# A minibinder against a Sphingobacterium DUF4252 protein

The starting design is a 68-residue minibinder with one short strand and two helices, set against a DUF4252 domain-containing protein from Sphingobacterium.

Target sequence: MEKLIIAIALVFSGFTAQAQVSKVNEFINSLSKNQKEIKIFRFNSENIKDVAKLKDGDLFFDIKPMLSDSVLMNLQDLVICQIGTEQANESKSLENVIKKADLKTLYAIEQEGVLVQMLTSNIEDDVNMEDLLIDVKSYDNSRMTVMLMGKNLREFTSKGK

Starting design: MERFRFFRRYRLSKRTLDYLFDFLEPLLESWARSFPKNSGGGSSRRRSRRRERTVRRVIRRIRELRRQ

A model of the two together, with the target as the first chain:
């Protein structure tokens, strides 16, 4: 009984955000790494500095320009999941898991079958944003999902001061 | 019928919006370039270029919204 009470209290005091995003993270963990067009990269507080050492062949795209020193200092976890056009079932399954996580839509753009969504679990104080999920999909079933978890994610940029 | 749909459910400060867009634009540009370039014959190459052009139009729309 005490374990259940403690888990509930942690969820309500800030771990609610981590619980919602962790469902998406758990699904991404379940994806087969042997599939040709599914690429998953994970960085945590112990190896987040190594994200700058990624070579061009490690991802479908170059992530280094998006990871400023400010981002790296405040980011505790980064998950990148890329799903190509030949893995439509996995793309749809990930889409359904994201919907079930009941995240709040900060921003969404849809044009010509391309959908870009930016989601977070907690919007009560955008100064202290603790997670951000960026989900991009195309009409051809390709998908890229990026999950950022950390402290004060809004403080990642110095341009908006 | 081509439609642009913009949805923002919650009021965010300009500082937070600028942060999100500063992160989002390079991510989308990198994703647009990630489509396979050598994945088959001419029709596959055309589909890849169409996907890239579409994503670049989304990026242009984001930049337009940032100016507002």
């Amino acid at each position: 009984m005490e374990k259940l009470i403690i888990a509930i209290a942690l969820v309500f005091s800030g771990f609610t955000a981590q619980a919602q995003v962790s469902k998406v993270n758990e699904f991404i963990n379940s994806l087969s790494k042997n599939q040709k067009e599914i690429k998953i990269f994970r960085f945590n507080s112990e190896n987040i500095k190594d994200v700058a050492k990624l070579k061009d062949g490690d991802l479908f795209f170059d992530i280094k320009p998006m990871l400023s020193d400010s981002v790296l200092m405040n980011l505790q976890d980064l998950v990148i999941c890329q799903i190509g056009t030949e893995q439509a079932n996995e793309s749809k399954s990930l889409e359904n898991v994201i919907k079930k996580a009941d995240l709040k839509t900060l921003y969404a753009i849809e044009q010509e079958g391309v959908l870009v969504q930016m989601l977070t679990s907690n919007i009560e104080d955008d100064v202290n944003m603790e997670d951000l999920l960026i989900d991009v999909k195309s009409y051809d079933n390709s998908r890229m999902t990026v999950m950022l978890m950390g402290k004060n994610l809004r403080e990642f940029t110095s341009k908006g001061k | 019928m081509e439609r642009f749909r913009f949805f923002r459910r919650y009021r965010l400060s300009k500082r937070t919006l600028d942060y999100l867009f500063d992160f989002l634009e390079p991510l989308l540009e990198s994703w647009a370039r990630s489509f396979p370039k050598n994945s088959g014959g001419g029709s596959s190459r055309r589909r890849s270029r169409r996907r890239e052009r579409t994503v670049r139009r989304v990026i242009r729309r984001i930049r337009e919204l940032r100016r507002q």

All structures and effects on binding here are computational predictions, not measurements.

The binder's strand pairs with a target strand, R5 and F7 making backbone hydrogen bonds to target E110 and A108. The first helix lays L20, F23, L24, L27, L28 and W31 across a hydrophobic stretch of the target's sheet, including V116, M118, I134 and V136. The second helix covers target I109 and V114, and its R51 and R57 form salt bridges with target D140 and E112.

Each design mutates the working design, the best so far, and is compared with it.

## Design 1: F7L

Binder F7 hydrogen-bonds through its backbone to target A108. F7L, applied to this binder, yields a predicted affinity equivalent to that of the start, which remains the working design. The leucine only grazes target T105, and the contacts do not explain why the change is tolerated.

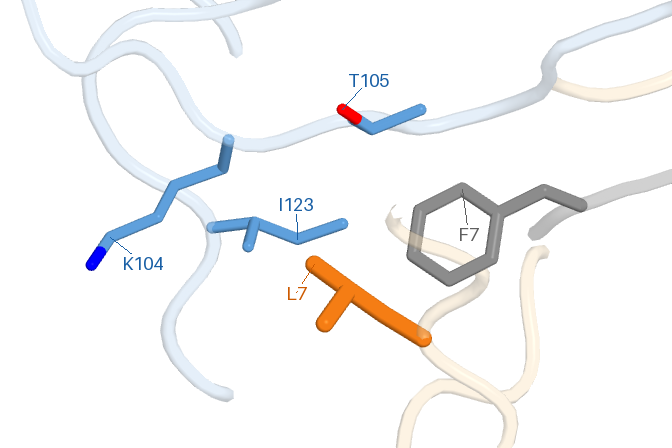
F7L near target K104, T105 and I123, with the old binder laid onto the new pose, the old side chain gray, the new one orange and target residues blue. Here and below, any dashes link polar atoms that lie close in one sampled model; the description keeps to bonds found in a majority of the models.

## Design 2: T54I

T54, in the second helix, rests on target E112 and V114. With T54I, the binder is predicted to bind more avidly, and this becomes the working design. Isoleucine keeps both neighbors and reaches target Q111 and Y139. It is branched like threonine but larger and nonpolar, so it probably fills the site better, even though binder P26 and V58 lose contacts.

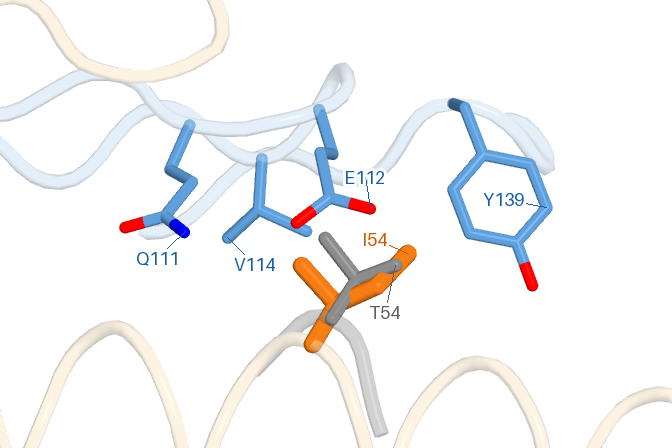
T54I with target Q111, E112, V114 and Y139.

## Design 3: R51S

Binder R51 forms a salt bridge with target D140. After R51S, the predicted affinity is lower, and the mutation is dropped. Serine hydrogen-bonds to target S138, but the salt bridge is gone, the pose shifts, and binder L27 leaves target I134, M144 and V146. A long, positive side chain seems to help seat the binder against this loop.

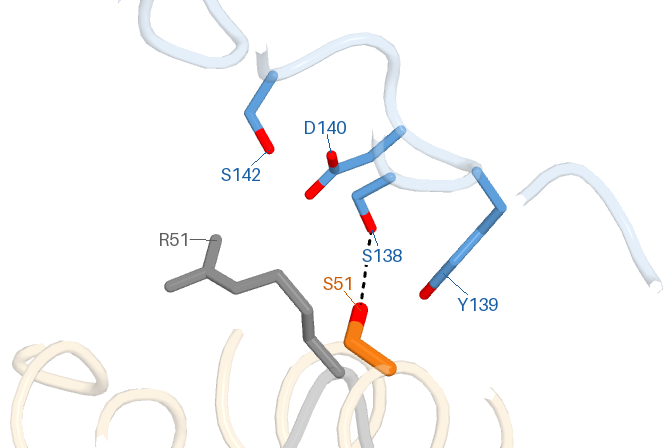
R51S with target S138, Y139, D140 and S142.

## Design 4: L12V, L27V and L65T

Binder L12 touches target L106, L27 lies against M66, I134, M144 and V146, and L65 rests on Y107. Predicted binding strength for the triple variant seems level with the working design, which stays. V12 and T65 only brush their partners, while V27 touches target F61 and M66 but no longer reaches the sheet. Gains and losses among the mutations could be canceling.

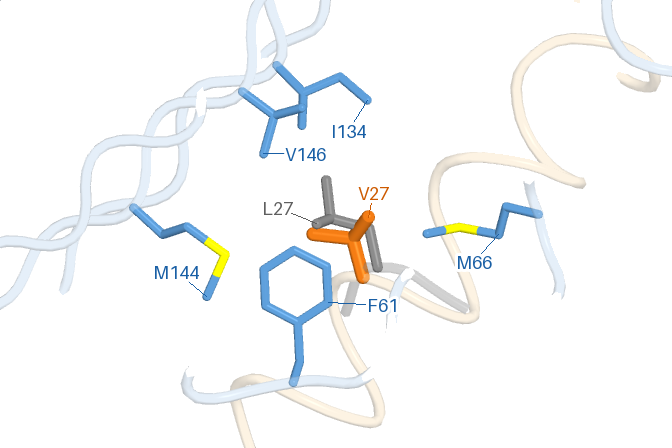
L27V with target F61, M66, I134, M144 and V146.

## Design 5: F6Y

F6, on the binder's strand, makes only glancing contact with target A108 in the working design. The F6Y variant is expected to keep the same affinity and is not adopted. Tyrosine settles against target Y107, while binder F23 loses target I134. The added hydroxyl finds no hydrogen-bond partner on the target, which may be why it brings no gain.

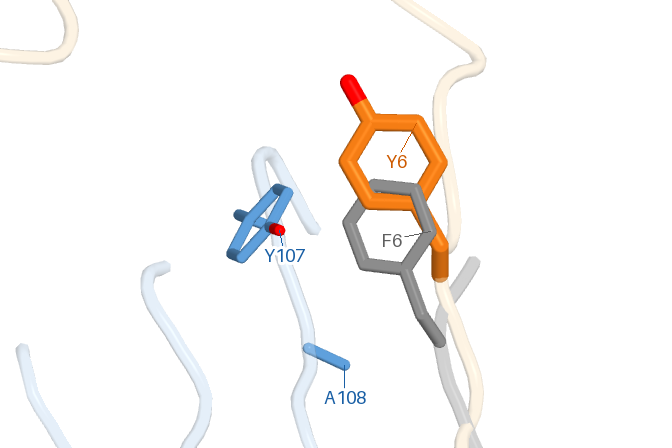
F6Y with target Y107 and A108.

## Design 6: Y19L

Y19, in the first helix, lies against target L153, F156 and T157. Following Y19L, the binder is predicted to bind as strongly as before, so the working design stands. Leucine touches target R154 and T157, suggesting that this stretch near the target's C-terminus does not need an aromatic partner at position 19.

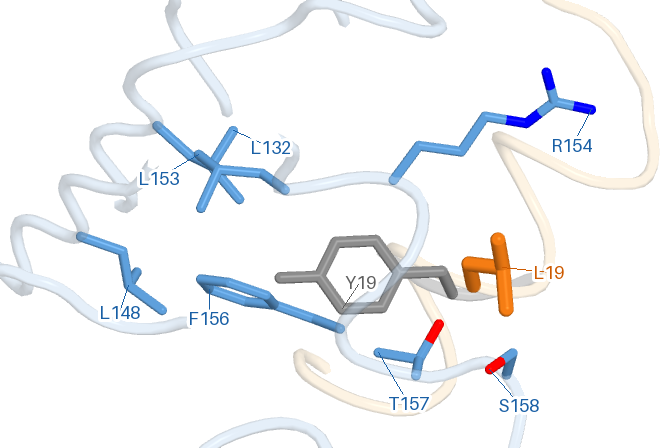
Y19L with target residues including L153, R154, F156 and T157.

## Design 7: L28I

Binder L28 sits on target V136. L28I yields a binder modelled as equivalent to the working design and is not kept. Isoleucine sits on the same valine, and its similar size and hydrophobicity probably make it an even trade.

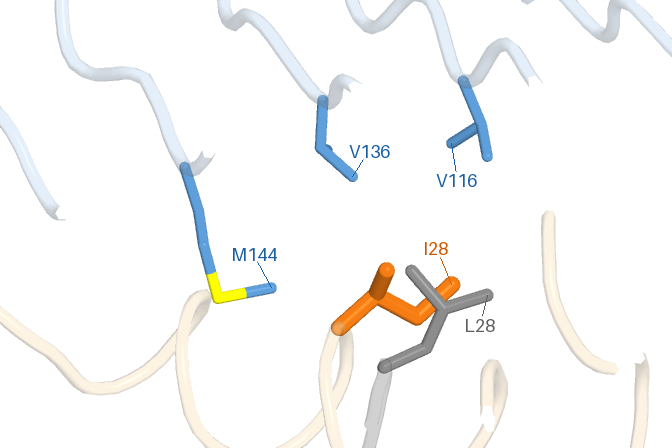
L28I with target V116, V136 and M144.

## Design 8: F23L

Binder F23 contacts target M66, I134, V146 and L148. With F23L, the binder is expected to bind just as before, and the working design is unchanged. Leucine retains only M66, but binder L24 and L27 pick up target Y107 and I63. This repacking may offset the loss of the ring.

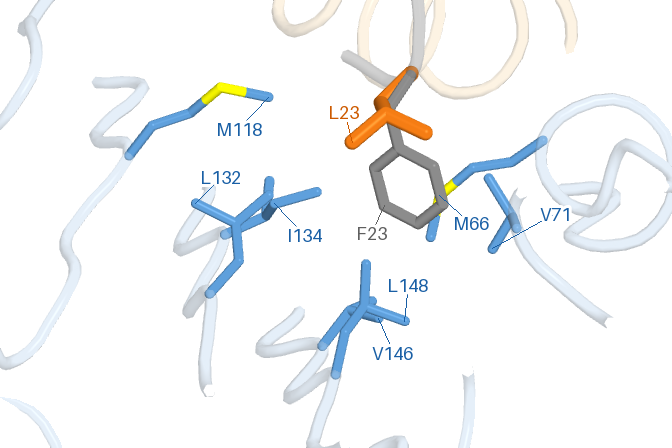
F23L with target residues including M66, I134, V146 and L148.

## Design 9: Y19G and R51K

Binder Y19 rests on target L153, F156 and T157, and R51 pairs with target D140. After Y19G and R51K, the computed affinity is higher, and both enter the working design.

Lysine preserves the salt bridge, lies against target S138 and D140, and hydrogen-bonds to S142. Glycine hardly touches the target, but binder L20 now reaches target F156. Lysine may fit the polar loop better, or removing the tyrosine may let the helix settle closer; neither mutation is tested alone.

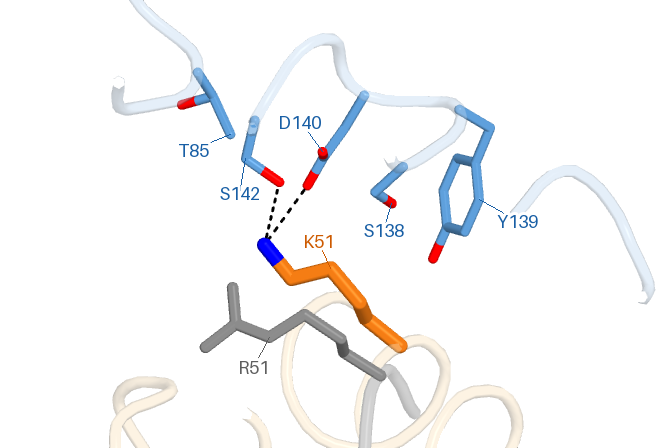
R51K with target T85, S138, Y139, D140 and S142.

## Design 10: T16H and L28Y

Binder T16 touches target R154, and L28 lies on target V116 and V136. Predicted binding strength for the T16H and L28Y variant seems far lower than for the working design, so both are discarded. Histidine only skims R154, tyrosine keeps V116 alone, and binder L24 and P26 lose target V116 and M66. A bulky ring may crowd a site that accepts leucine or isoleucine, though T16H could also be responsible.

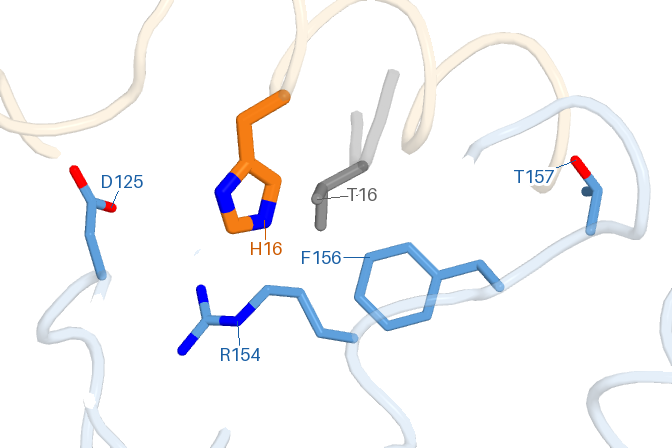
T16H with target D125, R154, F156 and T157.

## Design 11: L12M, L24K and I62V

Binder L12 contacts target L106, L24 covers V116 and M118, and I62 rests on I109. The triple variant is expected to lose much of its affinity and is set aside.

Each new residue keeps the old partners, with M12 adding target I123 and K24 adding Y107. Contact alone is not enough, however: lysine puts a charge on a hydrophobic surface, where shedding water is costly. That is the likeliest cause, although the other mutations may contribute.

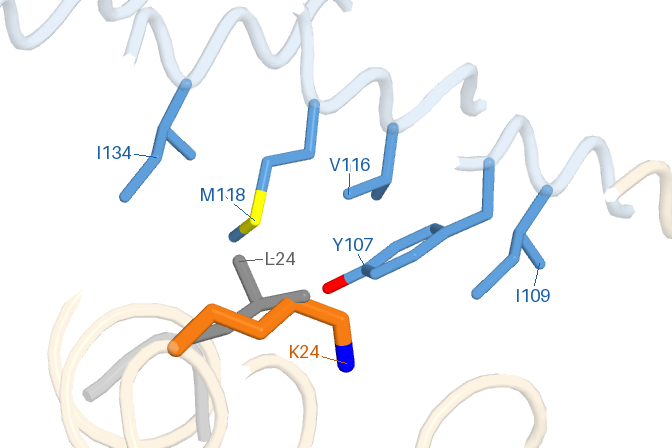
L24K with target Y107, I109, V116, M118 and I134.

## Design 12: R47M

R47, in the second helix, makes slight contact with target Y139. Following R47M, the binder is predicted to bind as strongly as before, and the mutation is not carried forward. The new hydrogen bond to Y139 involves backbone, so side-chain identity probably matters little at this edge.

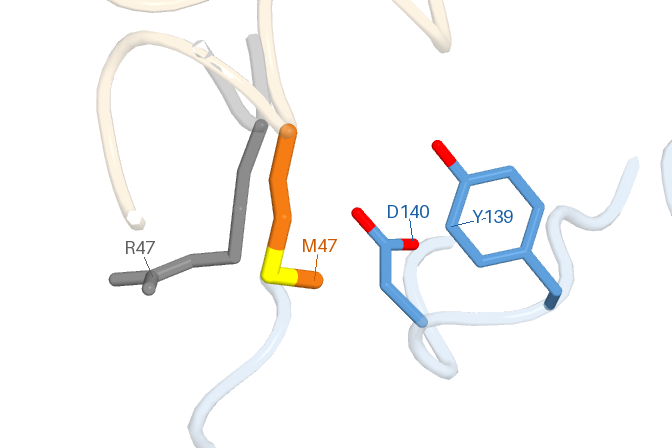
R47M with target Y139 and D140.

## Design 13: L65T

Binder L65 lies against target Y107 and I109. L65T, applied alone, yields a tighter predicted binder, which becomes the working design.

Threonine itself scarcely touches Y107. Elsewhere, binder L12 gains target I123, L24 gains I134, and R61 hydrogen-bonds to the backbone of target E110. The smaller residue may let the rest of the binder seat better. Design 4 shows no such gain, but has different companion mutations and an earlier background.

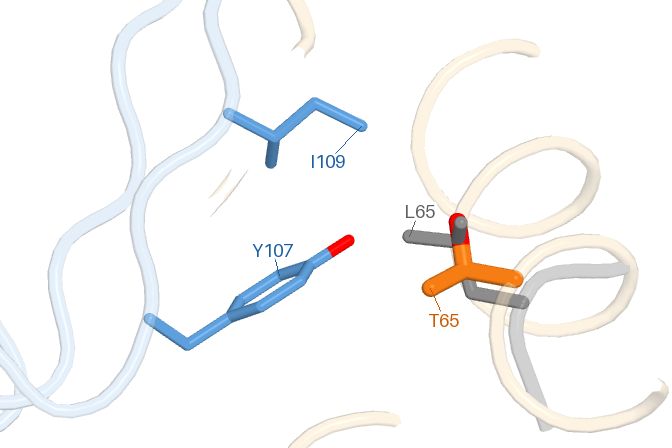
L65T with target Y107 and I109.

## Design 14: R9K

R9, in the loop after the binder's strand, has no lasting contact with the target. With R9K, the binder is predicted to bind just as before, so the working design stays. Lysine also finds no partner, as might be expected of another long, positive side chain.

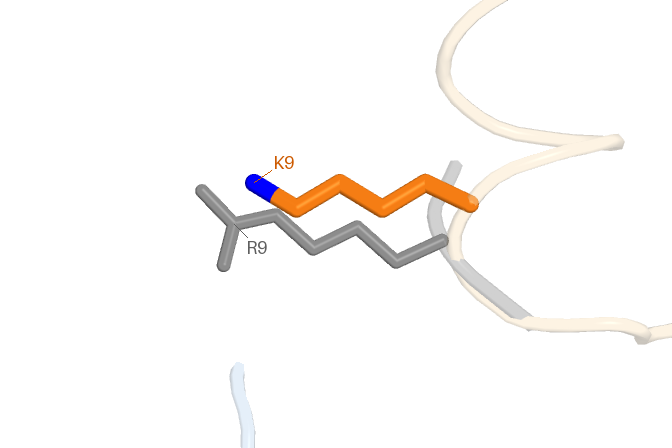
R9K, with no target residue near enough to be drawn.

## Design 15: Y10P, R61D and T65V

Binder Y10 touches target K104 and I123. R61 rests on target I109 and hydrogen-bonds to Q111 and the E110 backbone, while T65 grazes target Y107. After these mutations, the predicted affinity is lower, and none is kept.

P10 and V65 have no steady target contact. D61 retains I109 and Q111 but loses the E110 bond and brings negative charge near that glutamate. Any of these changes could account for the decline.

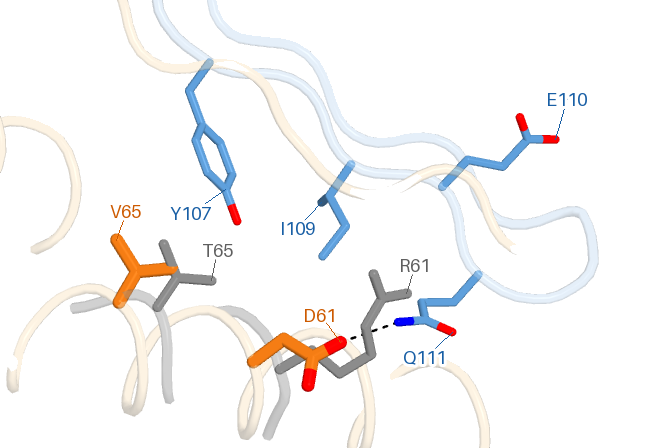
R61D and T65V with target Y107, I109, E110 and Q111.

## Design 16: R9N, L12V and W31Y

Binder R9 makes no steady target contact, L12 touches target I123, and W31 lies on V136 and M144. Predicted binding strength for this variant seems higher than for the working design, which it replaces.

N9 hydrogen-bonds to the backbone of target T105 and pairs backbone to backbone with L106. V12 touches target L106 and I123, and Y31 adds F60 to its old partners. Binder R5 also regains its backbone bond to target E110. Longer strand pairing is a plausible explanation, but no single mutation can be credited.

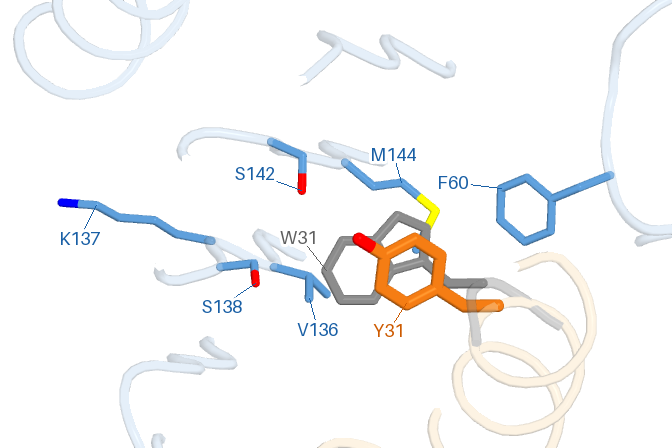
W31Y with target residues including F60, V136 and M144.

## Design 17: F7L

Binder F7 now rests on target T105 as well as pairing with A108. The F7L variant is expected to lose affinity and is not adopted. Leucine keeps both interactions, yet binder V58, I62 and T65 lose contacts with target V114, I109 and Y107. The mutation is neutral in design 1, so the ring may matter only in this later arrangement, perhaps by supporting the second helix.

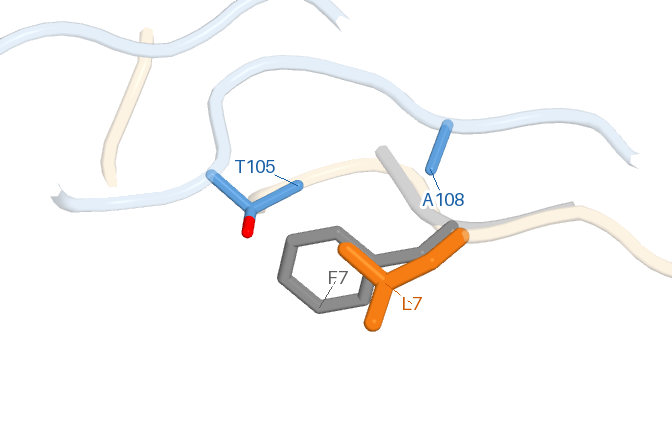
F7L with target T105 and A108.

## Design 18: I62P

I62, in the second helix, lies on target Y107 and I109. Following I62P, the binder is predicted to bind far more weakly, and the mutation is rejected. Proline has no steady target contact, and binder L20, F23 and L24 lose target M129, I134 and V116. Lacking a backbone amide hydrogen, proline probably distorts the helix as well as removing a hydrophobic anchor.

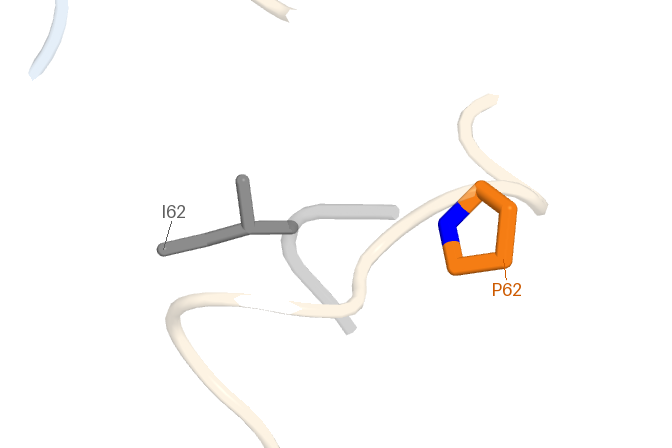
I62P with the old binder laid onto the new pose and no target residue near enough to be drawn.

## What this target wants from a binder

The best overall is design 16, carrying R9N, L12V, Y19G, W31Y, R51K, T54I and L65T. Its predicted binding is far stronger than that of the start, and its interface is modelled with confidence.

Final design: MERFRFFRNYRVSKRTLDGLFDFLEPLLESYARSFPKNSGGGSSRRRSRRKERIVRRVIRRIRETRRQ

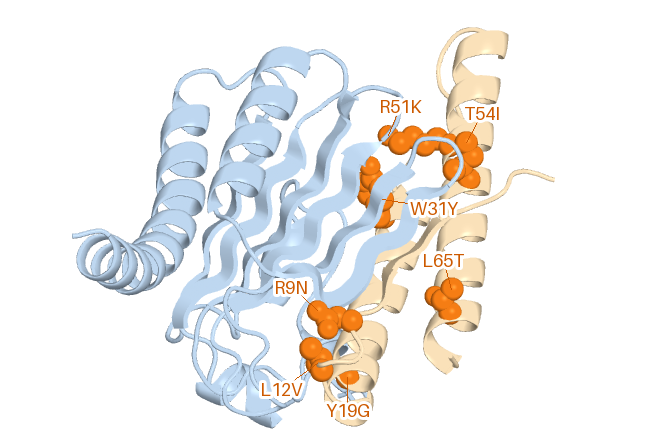
The final complex, with the target pale blue, the binder pale orange and side chains that differ from the start as orange spheres.

The predictions favor a binder strand paired with target L106, A108 and E110 through positions 9, 7 and 5, with phenylalanine at 7. They also favor a hydrophobic first helix: L20, F23, L24, L27 and L28 cover the surface around target V116, M118 and I134, and an aromatic at 31 meets V136 and M144. Position 19 needs no large side chain.

On the second helix, the predictions favor a positive residue at 51 for target D140, isoleucine at 54 between target V114 and Y139, a hydrophobic residue at 62 over target Y107 and I109, and threonine over leucine at 65.

They argue against serine at 51 and proline at 62. Charge at 24, a bulky ring at 28, proline at 10 and an acid at 61 also look unfavorable, though each is seen only alongside other mutations.